The site on bacterial phosphoribosyl-AMP cyclohydrolase poses a mixed chemical problem. Hydrophobic side chains lie among serines, exposed backbone and charges of both signs, so a binder has to cover nonpolar surface while accommodating the polar groups around it. The binder here is a nanobody, numbered sequentially rather than by an antibody scheme.

Target sequence: MTHDEIDLERLVKFNSDGLVPAIVQDSTNNEVLMMAWMNLESLRLTLSSGRTWFYSRSRQELWAKGDTSGAIQEVMSLLYDCDGDTLLIKVIQRGSGACHTGNYSCFYRDLIADSKMAS

Starting nanobody: EVQLLESGGGLVQAGDSLRLSCAASGRPVSNYSMGWFRQAPGKEREFVAAISRLLDSTYYADSVKGRFTISRDNAKNTVYLQMNSLKPEDTAIYYCAASRAFLLDDPDDESIYNYWGQGTQVTVSS

Computed backbone of the complex, before any changes:
Amino acid sequence: MTHDEIDLERLVKFNSDGLVPAIVQDSTNNEVLMMAWMNLESLRLTLSSGRTWFYSRSRQELWAKGDTSGAIQEVMSLLYDCDGDTLLIKVIQRGSGACHTGNYSCFYRDLIADSKMAS
Amino acid sequence: EVQLLESGGGLVQAGDSLRLSCAASGRPVSNYSMGWFRQAPGKEREFVAAISRLLDSTYYADSVKGRFTISRDNAKNTVYLQMNSLKPEDTAIYYCAASRAFLLDDPDDESIYNYWGQGTQVTVSS
């Protein structure tokens, strides 16, 4: 093993599709920004680039957060949970925010309030 | 943002030693993989040495292996390049660079380095 080889599969438990969920959190204020899926390759790209890379299930391809919008998420720390099947990525969020709708966080819609209005 | 400031350059004789310093401010140097690059007159900038963020693995260009040593001092927020047995072909402007990458798959790839210093001149006379 070279000095920069890490056996990620011993620590991170990918699901049957080869994926692990990743929660992205603002490192300065602890706001949860988004959740996305990663495979082994996107996790390795995240480590080697220092910015978040994800796997798109619908497009079946890797994607680097912020390449189009400039809303790059620079990784400050990368944690995994006690079962090893979920990641927490603490980032500095650049640009206008994590959500393609323009919000800083993707978690802005209130399910209960919206369900009452639909009735 | 991290800011990088190189120092320690100068004029020396072949065979001498010199230590370059790269002082970081704004962010801890421990948050980055660090590299040294150099550019001689009329040449493209080339990789010299790097140290990874996560493992402190060190990497060197073949032309400097055994003569140069990169190190990090987190308490002083500084990265060093110890240059021994200097040769006239080591004459160049030396740049310090920082990458957010945890691991350095390609430490000589300039595109992975997000922040650069202004450089310090090293001149080695025969």
């Amino acid at each position: 093993m070279t000095h920069d080889e890490i056996d990620l599969e011993r620590l991170v438990k990918f699901n049957s599709d080869g994926l692990v969920p990743a929660i992205v959190q603002d490192s300065t204020n602890n706001e949860v920004l988004m959740m996305a899926w990663m495979n082994l390759e996107s996790l390795r790209l995240t480590l080697s680039s220092g910015r978040t890379w994800f796997y798109s299930r619908s497009r079946q391809e890797l994607w680097a957060k912020g390449d189009t919008s400039g809303a790059i998420q620079e990784v400050m720390s990368l944690l995994y949970d006690c079962d090893g099947d979920t990641l927490l990525i603490k980032v500095i969020q650049r640009g206008s925010g994590a959500c393609h709708t323009g919000n800083y966080s993707c978690f802005y819609r209130d399910l209960i309030a919206d369900s009452k209005m639909a009735s | 943002e991290v800011q990088l400031l190189e120092s320690g350059g100068g004029l020396v004789q072949a065979g001498d030693s010199l230590r370059l310093s790269c002082a970081a401010s704004g962010r801890p140097v421990s948050n980055y993989s660090m590299g040294w690059f150099r550019q001689a007159p009329g040449k493209e900038r080339e990789f010299v040495a790097a140290i990874s963020r996560l493992l402190d693995s060190t990497y060197y260009a073949d032309s400097v292996k055994g003569r140069f040593t990169i190190s990090r001092d987190n308490a002083k927020n500084t990265v060093y390049l110890q240059m021994n047995s200097l040769k006239p072909e080591d004459t160049a402007i030396y740049y310090c660079a920082a990458s957010r990458a945890f691991l350095l798959d390609d430490p000589d790839d300039e595109s992975i380095y997000n922040y650069w210093g202004q450089g310090t001149q090293v001149t080695v006379s025969s």

All structures and outcomes below are computed, and none is measured.

## Trial 1: position 102

The edit is Phe102 to Ala, in CDR3. The phenylalanine rests against target Leu47 and Val75 and forms a backbone hydrogen bond with Leu47. The variant underperforms the starting design in silico. It cannot be placed reliably on the target, which suggests that the ring helps anchor the loop.

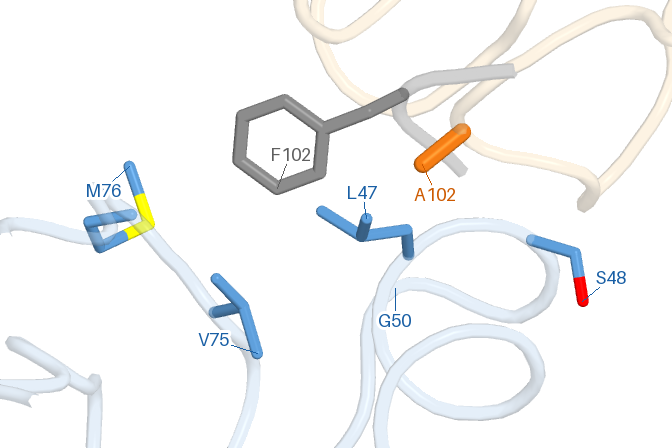
Phe102 to Ala, with the old side chain gray, the new one orange, and target residues including Leu47 and Val75 blue. Here and below, any dashes link polar atoms that lie close in one sampled model; the discussion ignores those that don't recur across predictions.

## Trial 2: positions 52, 59 and 103

Ser52 to Asp and Tyr59 to Ser in CDR2 accompany Leu103 to Ala in CDR3. Ser52 and Tyr59 hydrogen-bond to target Asp4, while Leu103 contacts target Asp4, Ile6 and Leu47. Predicted affinity is lower. The binding mode is uncertain, and either repulsion from Asp4 or lost contacts could contribute.

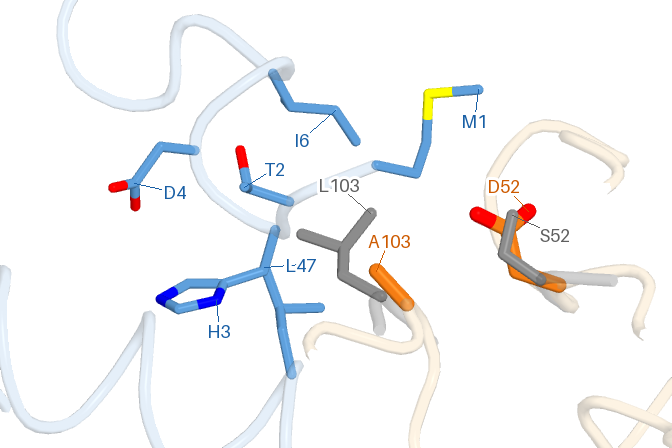
Leu103 to Ala and Ser52 to Asp, with target Asp4, Ile6 and Leu47.

## Trial 3: position 102

Phe102 to Asn replaces the ring lying on target Leu47 and Val75 with an amide. The variant scores below the starting design. No dependable complex emerges, and a small polar group is probably a poor match for this hydrophobic patch.

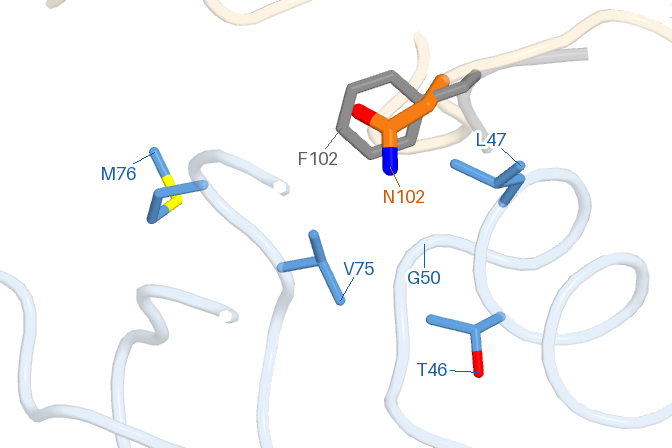
Phe102 to Asn, with target Leu47 and Val75.

## Trial 4: positions 53, 101 and 102

The edits are Arg53 to Ile, Ala101 to Ile and Phe102 to Ile. On the target, Arg53 hydrogen-bonds to the backbone of Val75 and Met76, Ala101 touches Ser48 and Ser49, and Phe102 covers Leu47 and Val75. The combination is computed to be unfavorable. Its placement is unresolved, and no single edit can be blamed.

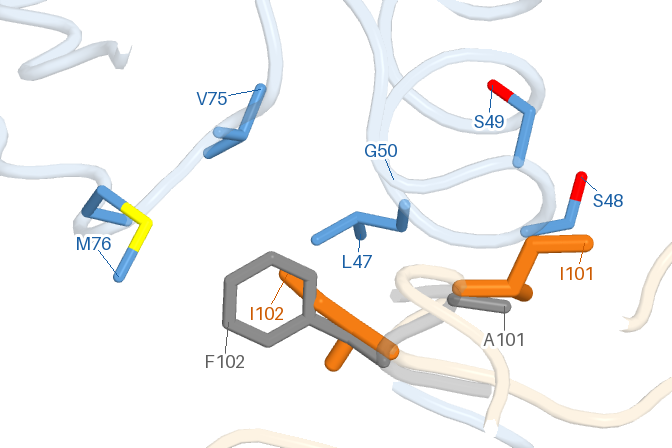
Phe102 to Ile and Ala101 to Ile, overlaid on the earlier pose, with target Leu47, Ser48 and Val75.

## Trial 5: position 100

The edit is Arg100 to Ile, in CDR3. The arginine touches target Gly50 and forms a salt bridge with target Glu74, but also lies near the target's positive Arg94. The variant outperforms the starting design in silico and becomes the running best. Ile100 keeps contact with Gly50 and Glu74, so relief of repulsion plausibly outweighs the lost salt bridge.

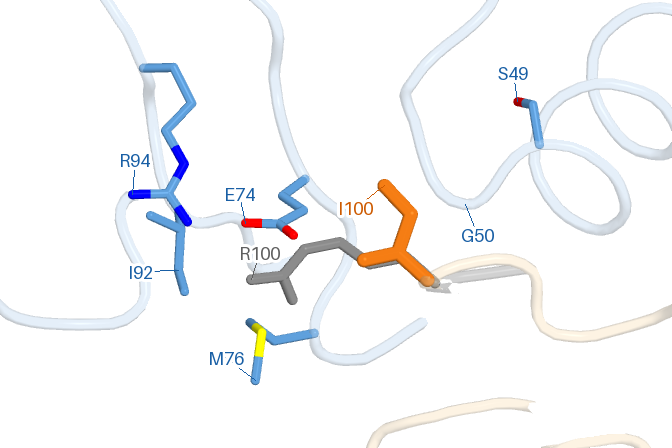
Arg100 to Ile, with target Gly50, Glu74 and Arg94.

## Trial 6: position 100

Ile100 to Lys changes the side chain resting on target Gly50 and Glu74. Predicted affinity is lower than for the running best. There is no trustworthy model of the contacts, although renewed positive charge near target Arg94 would fit the result.

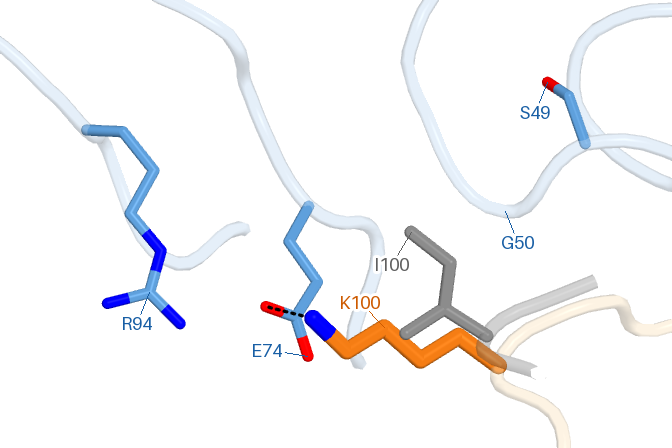
Ile100 to Lys, with target Glu74 and Arg94.

## Trial 7: position 115

Tyr115 to His alters a CDR3 residue that now only grazes target Glu74 and Arg94. The variant scores about level with the running best and is not kept. His115 has no persistent partner, while binder Asp105 gains contact with target His3. Position 115 appears peripheral.

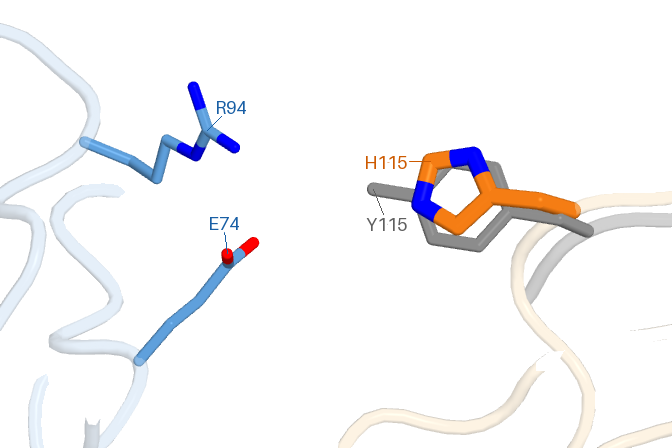
Tyr115 to His, with target Glu74 and Arg94.

## Trial 8: positions 27, 53 and 54

Arg27 to Leu in CDR1 joins Arg53 to Lys and Leu54 to Met in CDR2. Arg27 lies near target Arg94, Arg53 bonds to the target backbone, and Leu54 touches target Ile6. Predicted affinity is essentially unchanged, and the running best stays. Leu27 makes no lasting contact and Lys53 only brushes target Met76, but Met54 reaches target Ile6 and Leu47. Gains and losses may cancel.

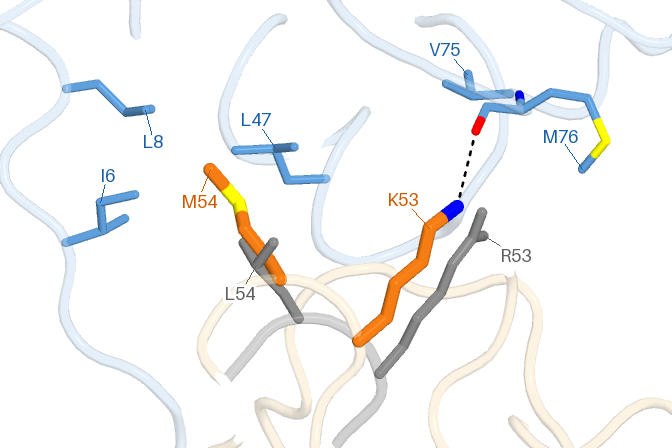
Leu54 to Met and Arg53 to Lys, with target Ile6, Leu47 and Met76.

## Trial 9: position 32

Tyr32 to Phe removes a hydroxyl from a CDR1 residue with no stable target contact. The edit is computed to be favorable and is carried forward. Phe32 also lacks a steady partner, and binder Glu1 loses its salt bridge with target Arg94. The contacts do not explain the gain.

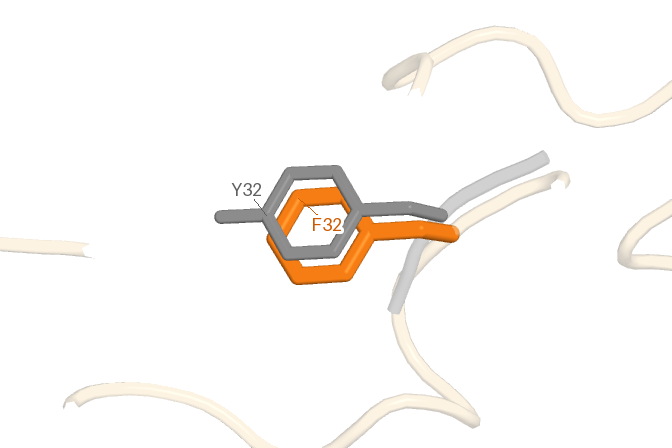
Tyr32 to Phe, with no target residue close enough to draw.

## Trial 10: position 104

Leu104 to Phe enlarges a CDR3 residue in marginal contact with target Asp4. The variant roughly matches the running best in silico and is set aside. Phe104 hydrogen-bonds to Asp4 through its backbone, so the ring itself seems to add little.

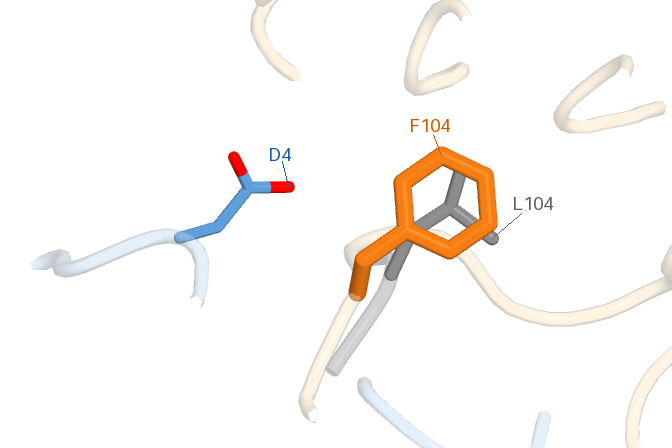
Leu104 to Phe, with target Asp4.

## Trial 11: position 57

The edit is Ser57 to Ile, at a CDR2 residue that hydrogen-bonds to target Asp4. Predicted affinity holds about steady, and the edit is not retained. Ile57 skims target Thr2. Binder Ser52, Leu55 and Leu103 lose their Asp4 contacts, while Leu55 gains target Ile6, suggesting that those links to Asp4 are replaceable.

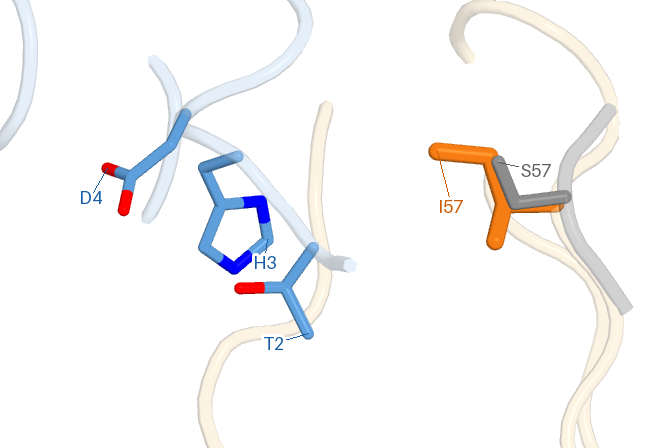
Ser57 to Ile, with target Thr2 and Asp4.

## Trial 12: positions 32, 57 and 102

This trial combines Phe32 to Tyr, Ser57 to Thr and Phe102 to Tyr. Phe32 has no regular partner, Ser57 bonds to target Asp4, and Phe102 covers target Leu47 and Val75. The variant scores far below the running best. Thr57 and Tyr102 preserve those contacts, and Tyr102 adds hydrogen bonds to the backbone of target Met76 and Ser77. Binder Glu1 regains its salt bridge, while binder Arg27 loses one with target Glu74. Reversing trial 9 probably contributes, but the edits are not separated.

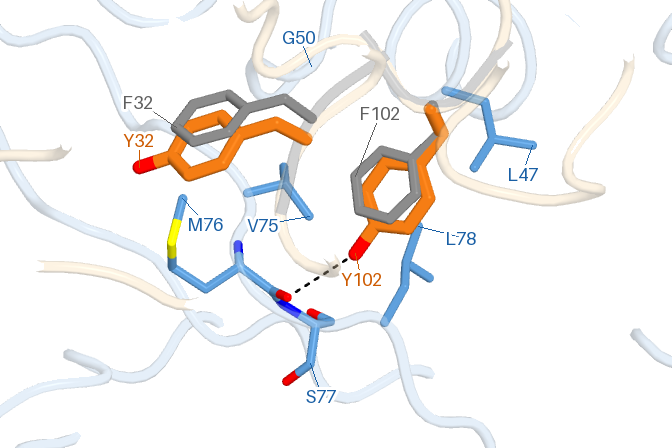
Phe102 to Tyr and Phe32 to Tyr, with target Leu47, Val75, Met76 and Ser77.

## Trial 13: positions 53, 102 and 103

The edits are Arg53 to Ile, Phe102 to Leu and Leu103 to Ile. On the target, Arg53 bonds to the Met76 backbone, Phe102 contacts Leu47 and Val75, and Leu103 contacts Asp4 and Leu47. Predicted affinity is much lower. Ile53 loses the bond, whereas Leu102 and Ile103 keep their partners and Ile103 adds target Ser48. Poorer shape matching is possible, though no edit is isolated.

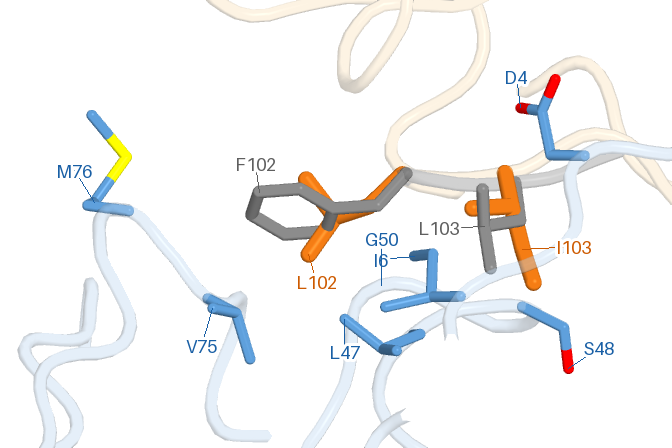
Leu103 to Ile and Phe102 to Leu, with target Leu47, Ser48 and Val75.

## Trial 14: positions 52, 57 and 104

Ser52 to Thr, Ser57 to Ile and Leu104 to Phe all lie around target Asp4, which both serines bond to and the leucine grazes. The variant outperforms the running best in silico and replaces it. None of the new residues holds a target contact. Binder Leu55 and Leu103 also leave Asp4, and Arg53 releases target Met76, so the contacts do not account for the gain. Ile57 and Phe104 are each neutral alone, pointing to Thr52 or to the combination.

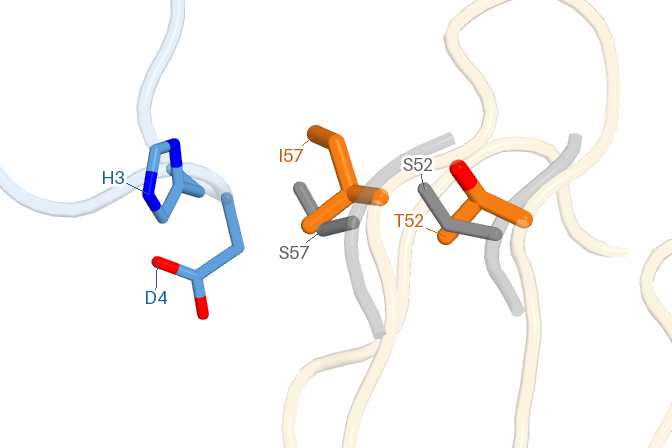
Ser57 to Ile and Ser52 to Thr, with target His3 and Asp4.

## Trial 15: position 100

Ile100 to Lys is applied to the new running best, where the isoleucine still meets target Gly50 and Glu74. The edit is computed to be strongly unfavorable. Lys100 forms a salt bridge with Glu74 but loses Gly50 and sits near target Arg94. As with arginine, the ion pair apparently fails to repay the cost of a positive charge here.

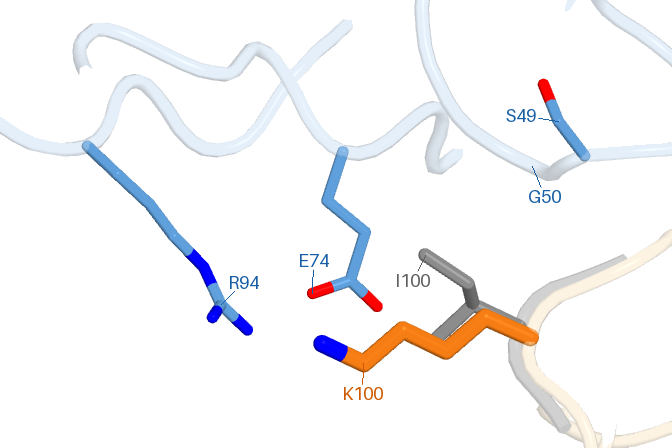
Ile100 to Lys, with target Gly50, Glu74 and Arg94.

## Trial 16: position 102

Phe102 to Val puts a branched aliphatic group in place of the ring on target Leu47 and Val75. The variant underperforms in silico. Val102 keeps both partners and the backbone hydrogen bond, while binder Ala101 loses target Ser48. The smaller side chain probably covers the patch less fully.

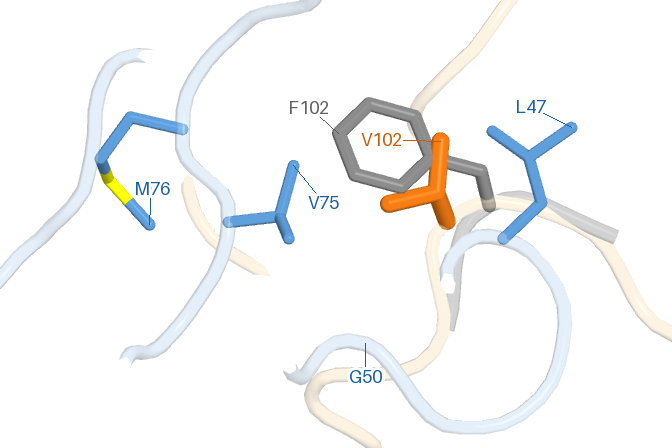
Phe102 to Val, with target Leu47 and Val75.

## Trial 17: positions 32, 57 and 102

The edits are Phe32 to Tyr, Ile57 to Thr and Phe102 to Tyr. Of the old residues, only Phe102 consistently touches the target, at Leu47 and Val75. Predicted affinity is far lower. Tyr102 keeps these contacts and binder Thr52 and Thr57 bond to target Asp4, but Leu103 loses target Ile6 and its backbone bond to Leu47. A loosened CDR3 may matter, although the responsible edit is unknown.

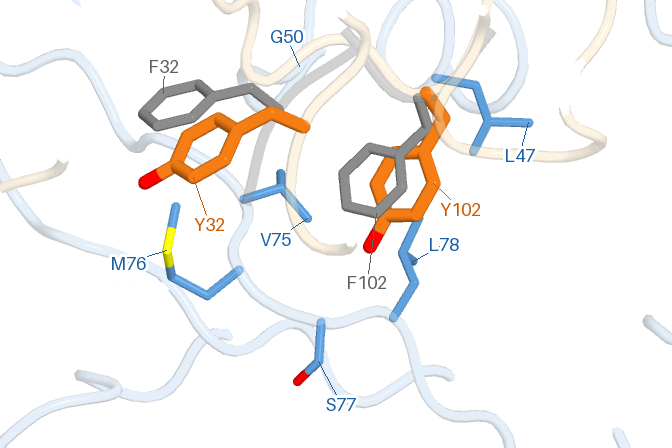
Phe102 to Tyr and Phe32 to Tyr, with target Leu47 and Val75.

## Trial 18: position 101

Ala101 to Ser adds a hydroxyl to the residue lying against target Ser48. The variant scores far below the running best. Its position on the target is uncertain, but the hydroxyl may be crowded or lack a hydrogen-bonding partner.

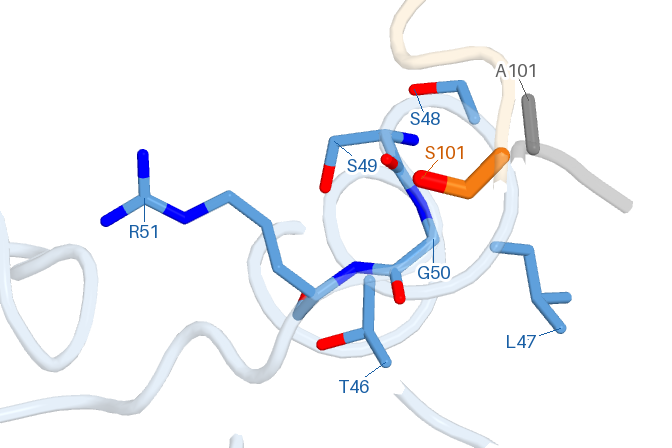
Ala101 to Ser, overlaid on the earlier pose, with target Ser48 and Ser49.

## The best design and what the predictions favor

The overall best comes from trial 14 and carries Tyr32 to Phe, Ser52 to Thr, Ser57 to Ile, Arg100 to Ile and Leu104 to Phe. It scores far above the starting design, and its interface is predicted with moderate confidence.

Final nanobody: EVQLLESGGGLVQAGDSLRLSCAASGRPVSNFSMGWFRQAPGKEREFVAAITRLLDITYYADSVKGRFTISRDNAKNTVYLQMNSLKPEDTAIYYCAASIAFLFDDPDDESIYNYWGQGTQVTVSS

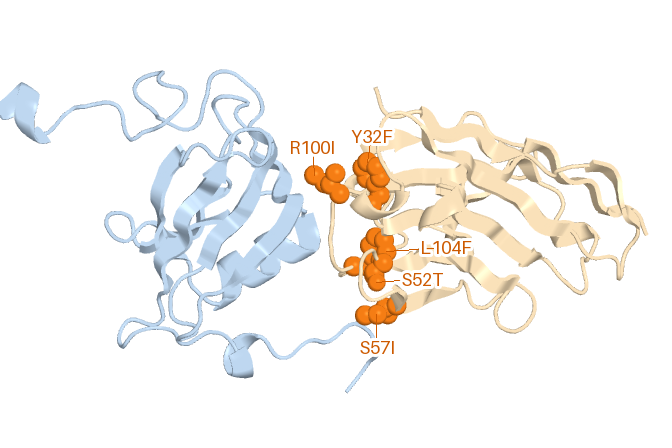
The final complex, with the target pale blue, the binder pale orange, and side chains that differ from the start as orange spheres.

The predictions favor an interface carried by a nonpolar stretch of CDR3. Ile100 meets target Gly50 and Glu74, the small Ala101 fits against target Ser48, Phe102 covers target Leu47 and Val75, and Leu103 contacts target Ile6 and Leu47. Positions 102 and 103 also hydrogen-bond to Leu47, backbone to backbone. At the edges, binder Arg27 pairs with target Glu74 and binder Asp105 bonds to target Ser48.

Away from direct contact, the predictions prefer Phe at 32 and the set of Thr52, Ile57 and Phe104, while hydrogen bonds to target Asp4 appear dispensable. They argue against positive charge at 100, serine at 101, and small side chains at 102, whether polar or not. Ile, Leu and Tyr at 102 lose only in combinations, so the evidence against them is weaker. Overall, the models favor close nonpolar packing around target Leu47 over additional salt bridges or hydrogen bonds.